# A nanobody against a Sphingomonas DUF6883 protein

The target was a DUF6883 domain-containing protein from Sphingomonas.

Target sequence: MARLSGGRLISEAKVTDYLLNPAHAVGRSKAAFFERFGFSVDRPVELLEALLAHPEANAVVDVAESAYGIKSVVQCRLDTPDGRNPCVRSVWFLETGSRLQRLVTAYPFQGG

Starting nanobody, numbered sequentially along the chain: EVQLVESGGGLVQAGGSLRLSCVASGISLGFSEPAWYRQPPGNERDWVATIFEDSIDYADSVKGRFTVSRDNAKNTLYLQMNSLEPEDTATYYCWDNLYDIWGQGTLVTVSS

Predicted structure:
Amino acid sequence: MARLSGGRLISEAKVTDYLLNPAHAVGRSKAAFFERFGFSVDRPVELLEALLAHPEANAVVDVAESAYGIKSVVQCRLDTPDGRNPCVRSVWFLETGSRLQRLVTAYPFQGG
Amino acid sequence: EVQLVESGGGLVQAGGSLRLSCVASGISLGFSEPAWYRQPPGNERDWVATIFEDSIDYADSVKGRFTVSRDNAKNTLYLQMNSLEPEDTATYYCWDNLYDIWGQGTLVTVSS
């Protein structure tokens, strides 16, 4: 399987306000998952760095195209602070005309 | 330019039905995690429903009455609202997680 190509972009707000925000209605189940494996909103850089590295260690397992860009899904092992390294899917979007993959979301795969 | 535009709001009697639309441009709603929120008069914005890939989730207050769907060919998110109650009166907003963007909202008023 091919690796994700290009540079990667994750906004800090994606991590602090969504993926590690237990008050975010859409993201709170993801926040609960990441906190269970040792991530914390008090140390957001740990999740940011883990997600940036996820495509380097793992292959693209799904690709879809649209008029606005390309979605790529990367699976599996995410390095976690507690060392359990669960299977995670990270979803990336390459906007048409861009060279930067933007993180859409990340979530557990196989229920963990 | 990325934009979400809601439509379909209006005045409806209790027990009635209404379908809201959110048309996206600049992003593909099939590649992201869009959601419906609502803001009742004088209250904070509450999450209503979200759709991601094959998964759909609803707030408890709307389960069984509201259905979210997505038409990827039209790049449109829908909210079908049945068995409407006066407590459903709110401005309804479309939101998408890719760029953390909101539409301008569409007003739904449910009369008793």
């Amino acid at each position: 399987m091919a690796r994700l190509s290009g540079g990667r972009l994750i906004s800090e707000a994606k991590v602090t306000d969504y993926l590690l925000n237990p008050a975010h209605a859409v993201g709170r189940s993801k926040a609960a998952f990441f906190e269970r494996f040792g991530f914390s909103v008090d140390r957001p850089v740990e999740l940011l760095e883990a997600l940036l590295a996820h495509p380097e260690a793992n292959a693209v397992v799904d690709v879809a195209e649209s008029a606005y860009g390309i979605k790529s899904v990367v699976q599996c092992r995410l390095d976690t602070p507690d060392g359990r390294n669960p299977c995670v899917r990270s979803v990336w979007f390459l906007e048409t005309g861009s060279r930067l993959q933007r993180l859409v979301t990340a979530y557990p795969f196989q229920g963990g | 330019e990325v934009q979400l535009v809601e439509s379909g709001g209006g005045l409806v009697q209790a027990g009635g039905s209404l379908r809201l639309s959110c048309v996206a441009s600049g992003i593909s709603l099939g590649f992201s995690e869009p959601a419906w929120y609502r803001q009742p008069p004088g209250n904070e914005r509450d999450w209503v429903a979200t759709i991601f890939e094959d998964s759909i989730d609803y707030a408890d207050s709307v389960k069984g009455r509201f259905t979210v769907s997505r038409d990827n060919a039209k790049n449109t998110l829908y909210l079908q609202m049945n068995s409407l109650e006066p407590e459903d009166t709110a401005t309804y907003y479309c939101w998408d997680n890719l760029y953390d963007i909101w539409g301008q909202g569409t007003l739904v008023t449910v009369s008793s």

Every structure and outcome here came from computational prediction, with nothing measured in an assay.

## Binder positions 98 and 33

We began in CDR3, where the binder with leucine 98 to phenylalanine was a weaker predicted hit than its parent, the starting design. The ring lay against the target's Phe93, Arg102 and Val104, just as leucine had. Nearby, however, the binder's Trp95 slipped off target Tyr18, and its Tyr99 off Arg102. The ring may have nudged the loop without finding a new partner.

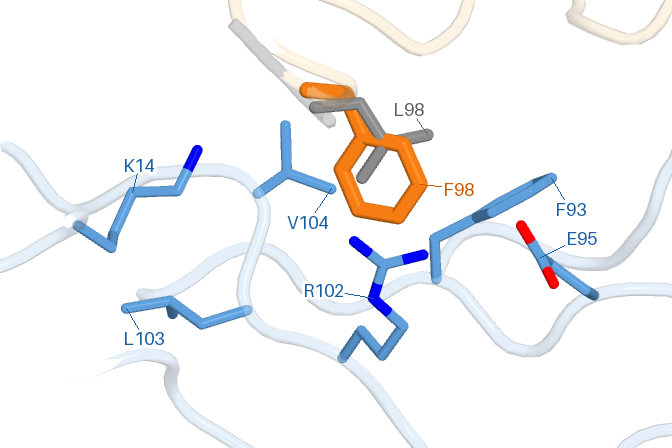
Leucine 98 to phenylalanine near target Phe93, Arg102 and Val104, with the old side chain gray, the new one orange and target residues blue. Each close-up shows one of several predicted models, with close polar atoms joined by dashes; some don't hold up in repeat predictions, and the text doesn't count them.

Owing to glutamate 33 to tyrosine, in CDR1, the modelled complex weakened sharply. Glutamate had hydrogen-bonded to the target's Tyr18, touched Val26 and formed a salt bridge with Lys30. Tyrosine traded all that for packing on Val104 and Thr105. A neutral ring cannot balance a lysine's charge, which probably contributed.

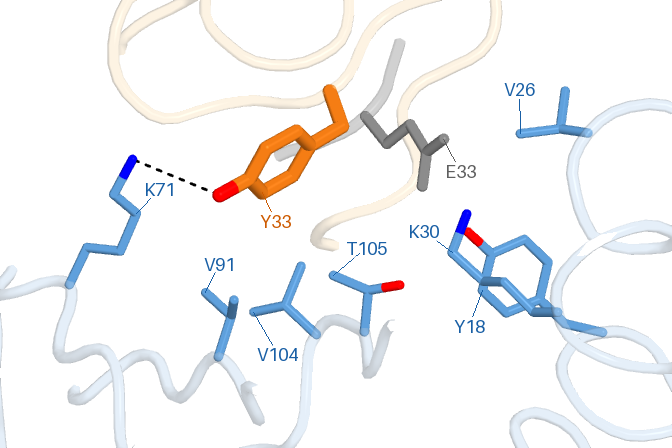
Glutamate 33 to tyrosine among target Tyr18, Val26, Lys30, Val104 and Thr105.

The outcome of glycine 26 to aspartate in CDR1, together with leucine 98 to valine, was a large loss of predicted binding. Aspartate settled against target Tyr68, which glycine had only brushed. The shorter valine kept target Val104 but fell short of Phe93 and Arg102, and the binder's Asn97 let go of target Tyr18.

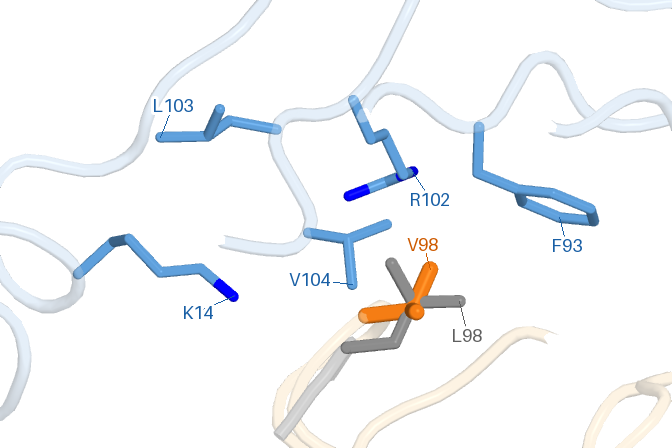
Leucine 98 to valine beside target Phe93, Arg102 and Val104.

The binder with alanine 35 to isoleucine in CDR1, plus leucine 98 to tyrosine, was a far weaker predicted hit than the parent. Alanine had just grazed target Val26. The variant had no reliable modelled placement, so we had no new contacts to read and could not apportion the loss.

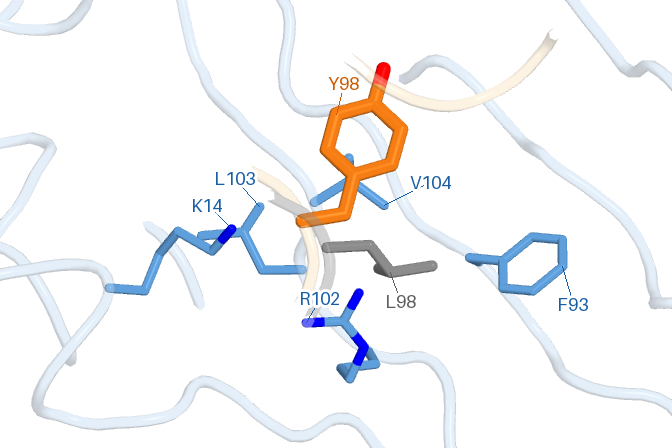
Leucine 98 to tyrosine, shown with target Phe93, Arg102 and Val104.

With serine 28 to alanine in CDR1 and leucine 98 to lysine, the computed complex weakened greatly, again without a dependable arrangement. Serine had lightly touched the target's Ser66 and Tyr68. Lysine would bring a positive charge to a largely nonpolar patch beside target Arg102, a plausible penalty that this pair could not isolate.

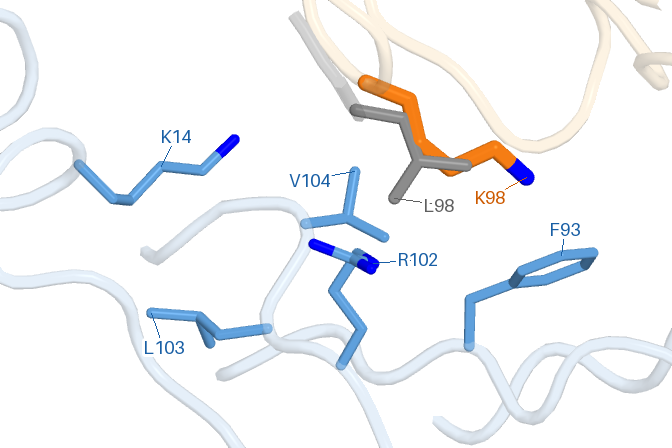
Leucine 98 to lysine, shown with target Lys14, Phe93, Arg102 and Val104.

## CDR1 along the target's strands

The outcome of glycine 26 to arginine with phenylalanine 31 to isoleucine was a loss of predicted binding. Arginine leaned on target Tyr68. Phenylalanine had spanned the target's Ala64, Glu65, Ser66, Lys71 and Phe93, whereas isoleucine reached only Lys71 and Phe93. The binder's Asn97 also lost its hydrogen bond to target Tyr18.

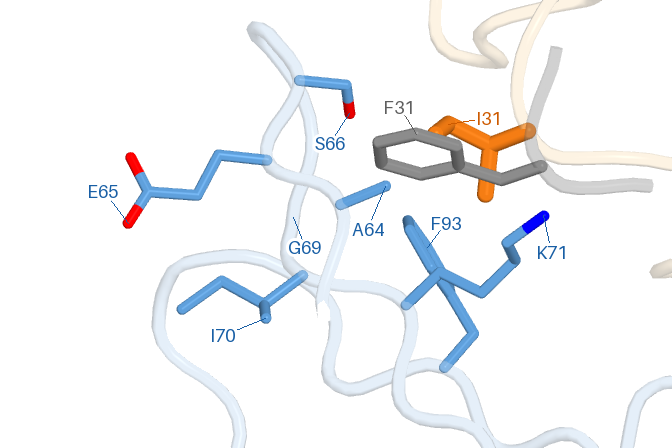
Phenylalanine 31 to isoleucine near target Ala64, Glu65, Ser66, Lys71 and Phe93.

The binder with phenylalanine 31 to serine and leucine 98 to serine was a much weaker predicted hit. Ser31 retained only the target's Lys71 and Phe93, while Ser98 merely skimmed the surface. Small polar side chains presumably left both patches poorly covered, despite a new hydrogen bond from binder Glu33 to target Thr105.

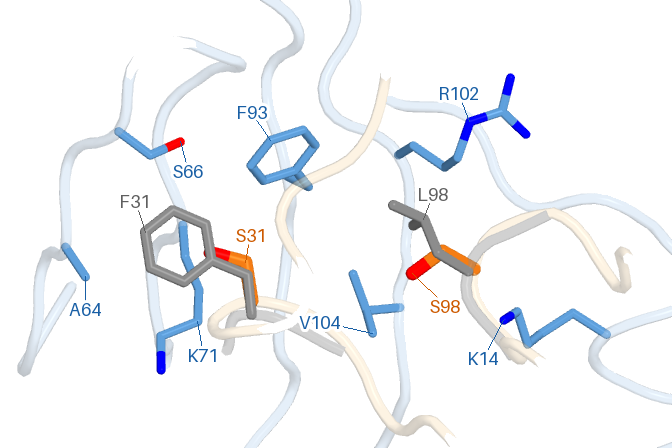
Phenylalanine 31 to serine and leucine 98 to serine, with target Lys71, Phe93, Arg102 and Val104.

Owing to phenylalanine 31 to leucine alone, the modelled complex weakened. Leucine held the target's Ala64, Ser66 and Lys71 but missed Glu65 and Phe93, and binder Trp95 came away from target Tyr18. Hydrophobicity was apparently not enough, and the ring's breadth seemed to matter.

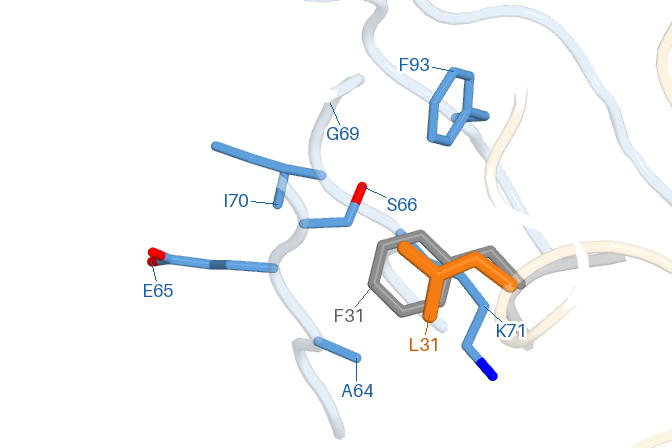
Phenylalanine 31 to leucine against target Ala64, Ser66, Lys71 and Phe93.

## Around the target's Tyr18 and Val26

The outcome of glutamate 33 to tyrosine combined with leucine 98 to isoleucine was a loss of predicted binding. Tyrosine again forfeited the polar links to target Tyr18 and Lys30, and isoleucine lost Arg102. A new salt bridge between binder Asp100 and target Lys14 may explain why the drop was milder than with the tyrosine alone.

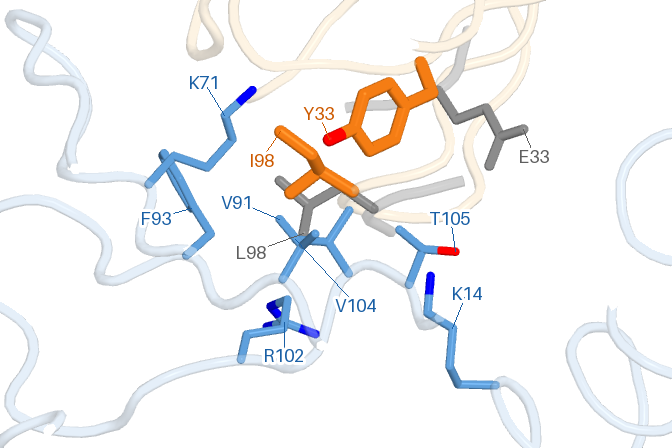
Glutamate 33 to tyrosine and leucine 98 to isoleucine, with target Lys14, Phe93, Val104 and Thr105.

The binder with glutamate 33 to isoleucine was a weaker predicted hit than the parent. Isoleucine rested on target Thr105 but could form neither the salt bridge to Lys30 nor the hydrogen bond to Tyr18. Binder Asn97 lost hold of Tyr18 too. Like tyrosine, this replacement suggested that the site favored a carboxylate.

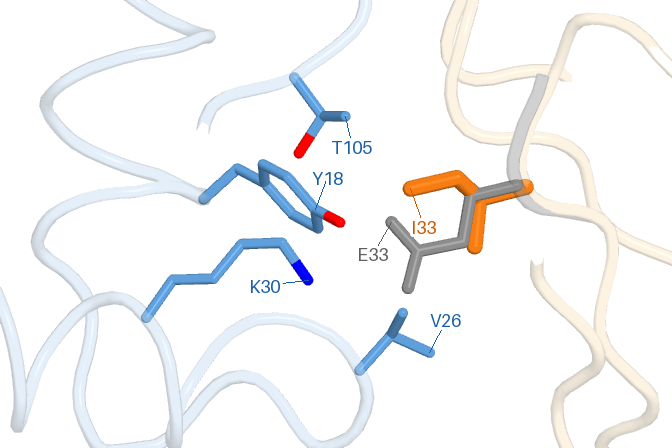
Glutamate 33 to isoleucine among target Tyr18, Val26, Lys30 and Thr105.

Owing to alanine 35 to proline, the computed complex weakened severely and had no trustworthy geometry. Alanine's faint contact with target Val26 could hardly explain that. Proline restricts the backbone and lacks an amide hydrogen, so it may have disturbed the nanobody's own structure.

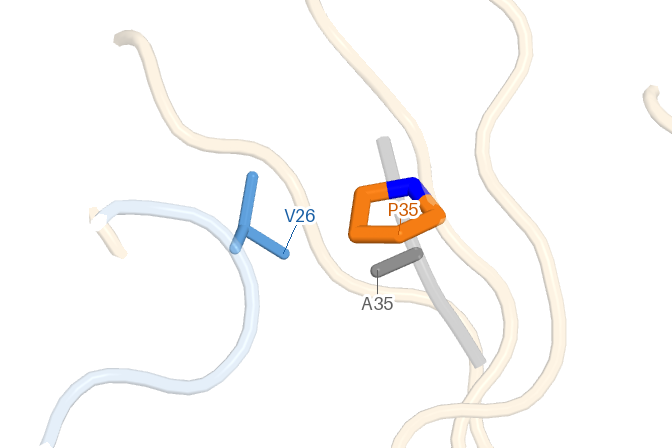
Alanine 35 to proline, shown with target Val26.

The outcome of glycine 26 to aspartate by itself was a loss of predicted binding. It again added packing on target Tyr68 while binder Asn97 separated from target Tyr18. Glycine's flexibility may have helped the binder seat itself. The steeper fall in the earlier pairing suggested that valine at position 98 had carried its own cost.

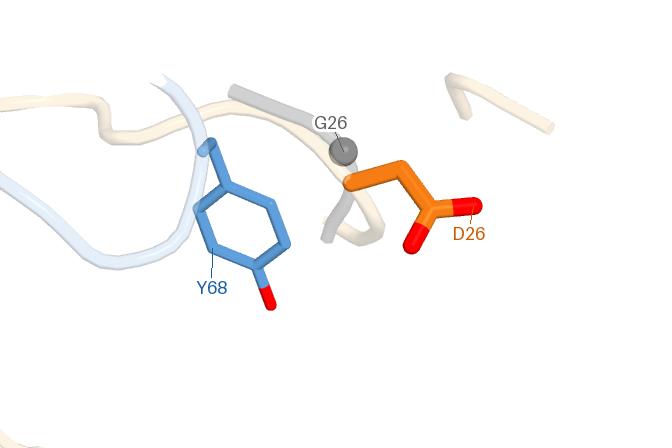
Glycine 26 to aspartate beside target Tyr68.

The binder with tryptophan 95 to tyrosine, in CDR3, was a far weaker predicted hit. Tryptophan had covered the target's Tyr18, His24 and Val26, but tyrosine made no consistent contact. Binder Glu33 also lost target Val26, and binder Asn97 lost Tyr18. The larger indole probably supported this whole cluster.

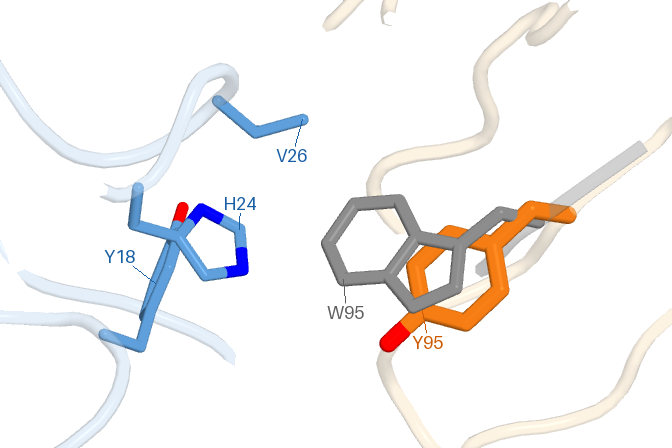
Tryptophan 95 to tyrosine near target Tyr18, His24 and Val26.

## The strand face and CDR2

With phenylalanine 31 to methionine and, in CDR3, tyrosine 99 to glutamate, the modelled complex weakened sharply. Methionine kept all of phenylalanine's partners. Tyr99 had hydrogen-bonded to target Glu95 and packed on Arg102, whereas glutamate formed a salt bridge with Arg102. An acid near Glu95 may have been unwelcome, though either mutation could have been responsible.

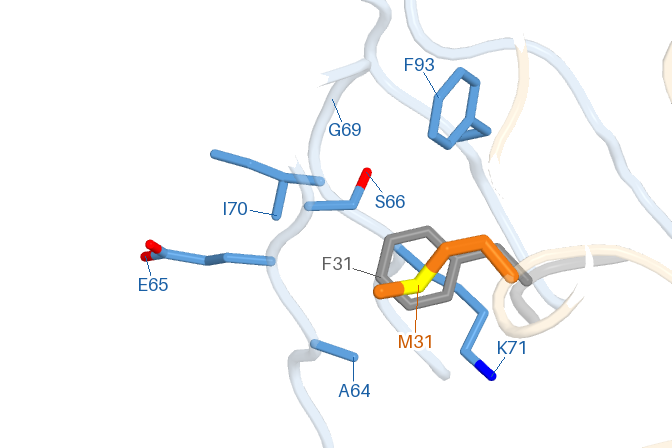
Phenylalanine 31 to methionine against target Ala64, Glu65, Ser66, Lys71 and Phe93.

The outcome of glutamate 53 to tyrosine in CDR2, with leucine 98 to tyrosine, was a gain in predicted binding. This variant replaced the starting design, which had been the parent throughout. Position 53 exchanged a salt bridge to target Lys71 and a hydrogen bond to Tyr107 for packing across Lys71, Val91, Thr105 and Tyr107. Its neighbor, binder Phe52, moved off Thr105 and Tyr107.

Tyr98 kept leucine's partners and added a hydrogen bond to target Glu95, which phenylalanine could not have made. Neither mutation was tested alone, so the credit belonged to the pair. The result did cast suspicion on isoleucine 35 in the earlier Tyr98 variant.

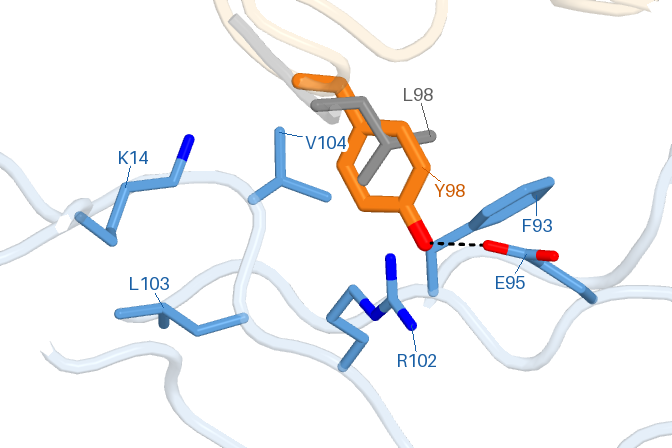
Leucine 98 to tyrosine among target Phe93, Glu95, Arg102 and Val104.

The binder with phenylalanine 52 to leucine, in CDR2, was a far stronger predicted hit than this new parent, and the mutation was kept. Phenylalanine had been pressing on the target's Val26 and Lys30, while leucine only grazed them, along with Tyr18 and Ser29. Elsewhere, binder Ser28 gained a hydrogen bond to target Ser66, and binder Asn97 regained one to the backbone of target Val104. The smaller side chain perhaps relieved crowding and let the other loops settle.

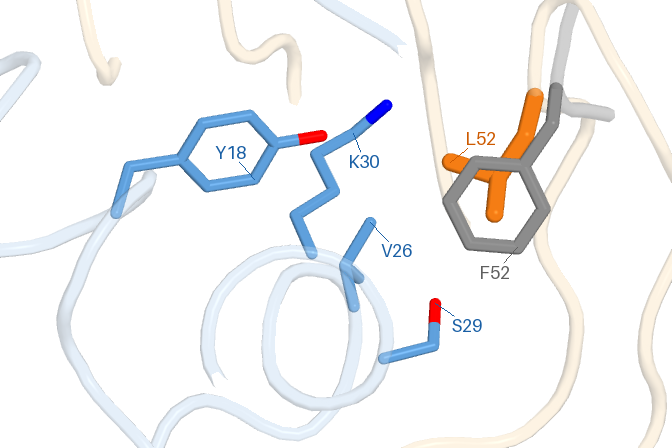
Phenylalanine 52 to leucine near target Tyr18, Val26, Ser29 and Lys30.

## What the target asks of a binder

The best design carried phenylalanine 52 to leucine, glutamate 53 to tyrosine and leucine 98 to tyrosine. Its predicted binding was far better than the start's, with a confidently modelled interface.

Final sequence: EVQLVESGGGLVQAGGSLRLSCVASGISLGFSEPAWYRQPPGNERDWVATILYDSIDYADSVKGRFTVSRDNAKNTLYLQMNSLEPEDTATYYCWDNYYDIWGQGTLVTVSS

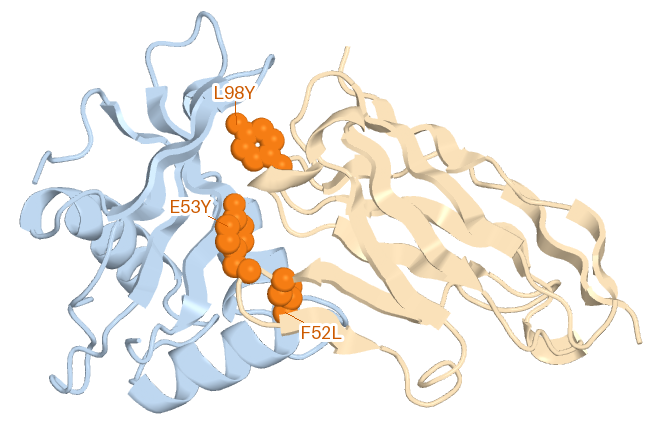
The final complex, with the target pale blue, the binder pale orange and the changed side chains as orange spheres.

The predictions favored broad aromatic coverage of the target's strands. Binder Phe31 spanned target Ala64 to Ser66, Lys71 and Phe93, and binder Tyr53 covered target Val91, Thr105 and Tyr107. Binder Tyr98 and Tyr99 combined packing around target Arg102 with hydrogen bonds to Glu95. Around the target's Tyr18, Val26 and Lys30, the models preferred tryptophan at binder position 95, glutamate at 33 and, alongside Tyr53, leucine over phenylalanine at 52.

They disfavored shrinking binder positions 31, 95 or 98, removing the charge at 33, and replacing Gly26 or Ala35, although some of that evidence came from paired mutations. Extra contacts were no guarantee: the largest predicted step forward came from a side chain that touched the target less firmly.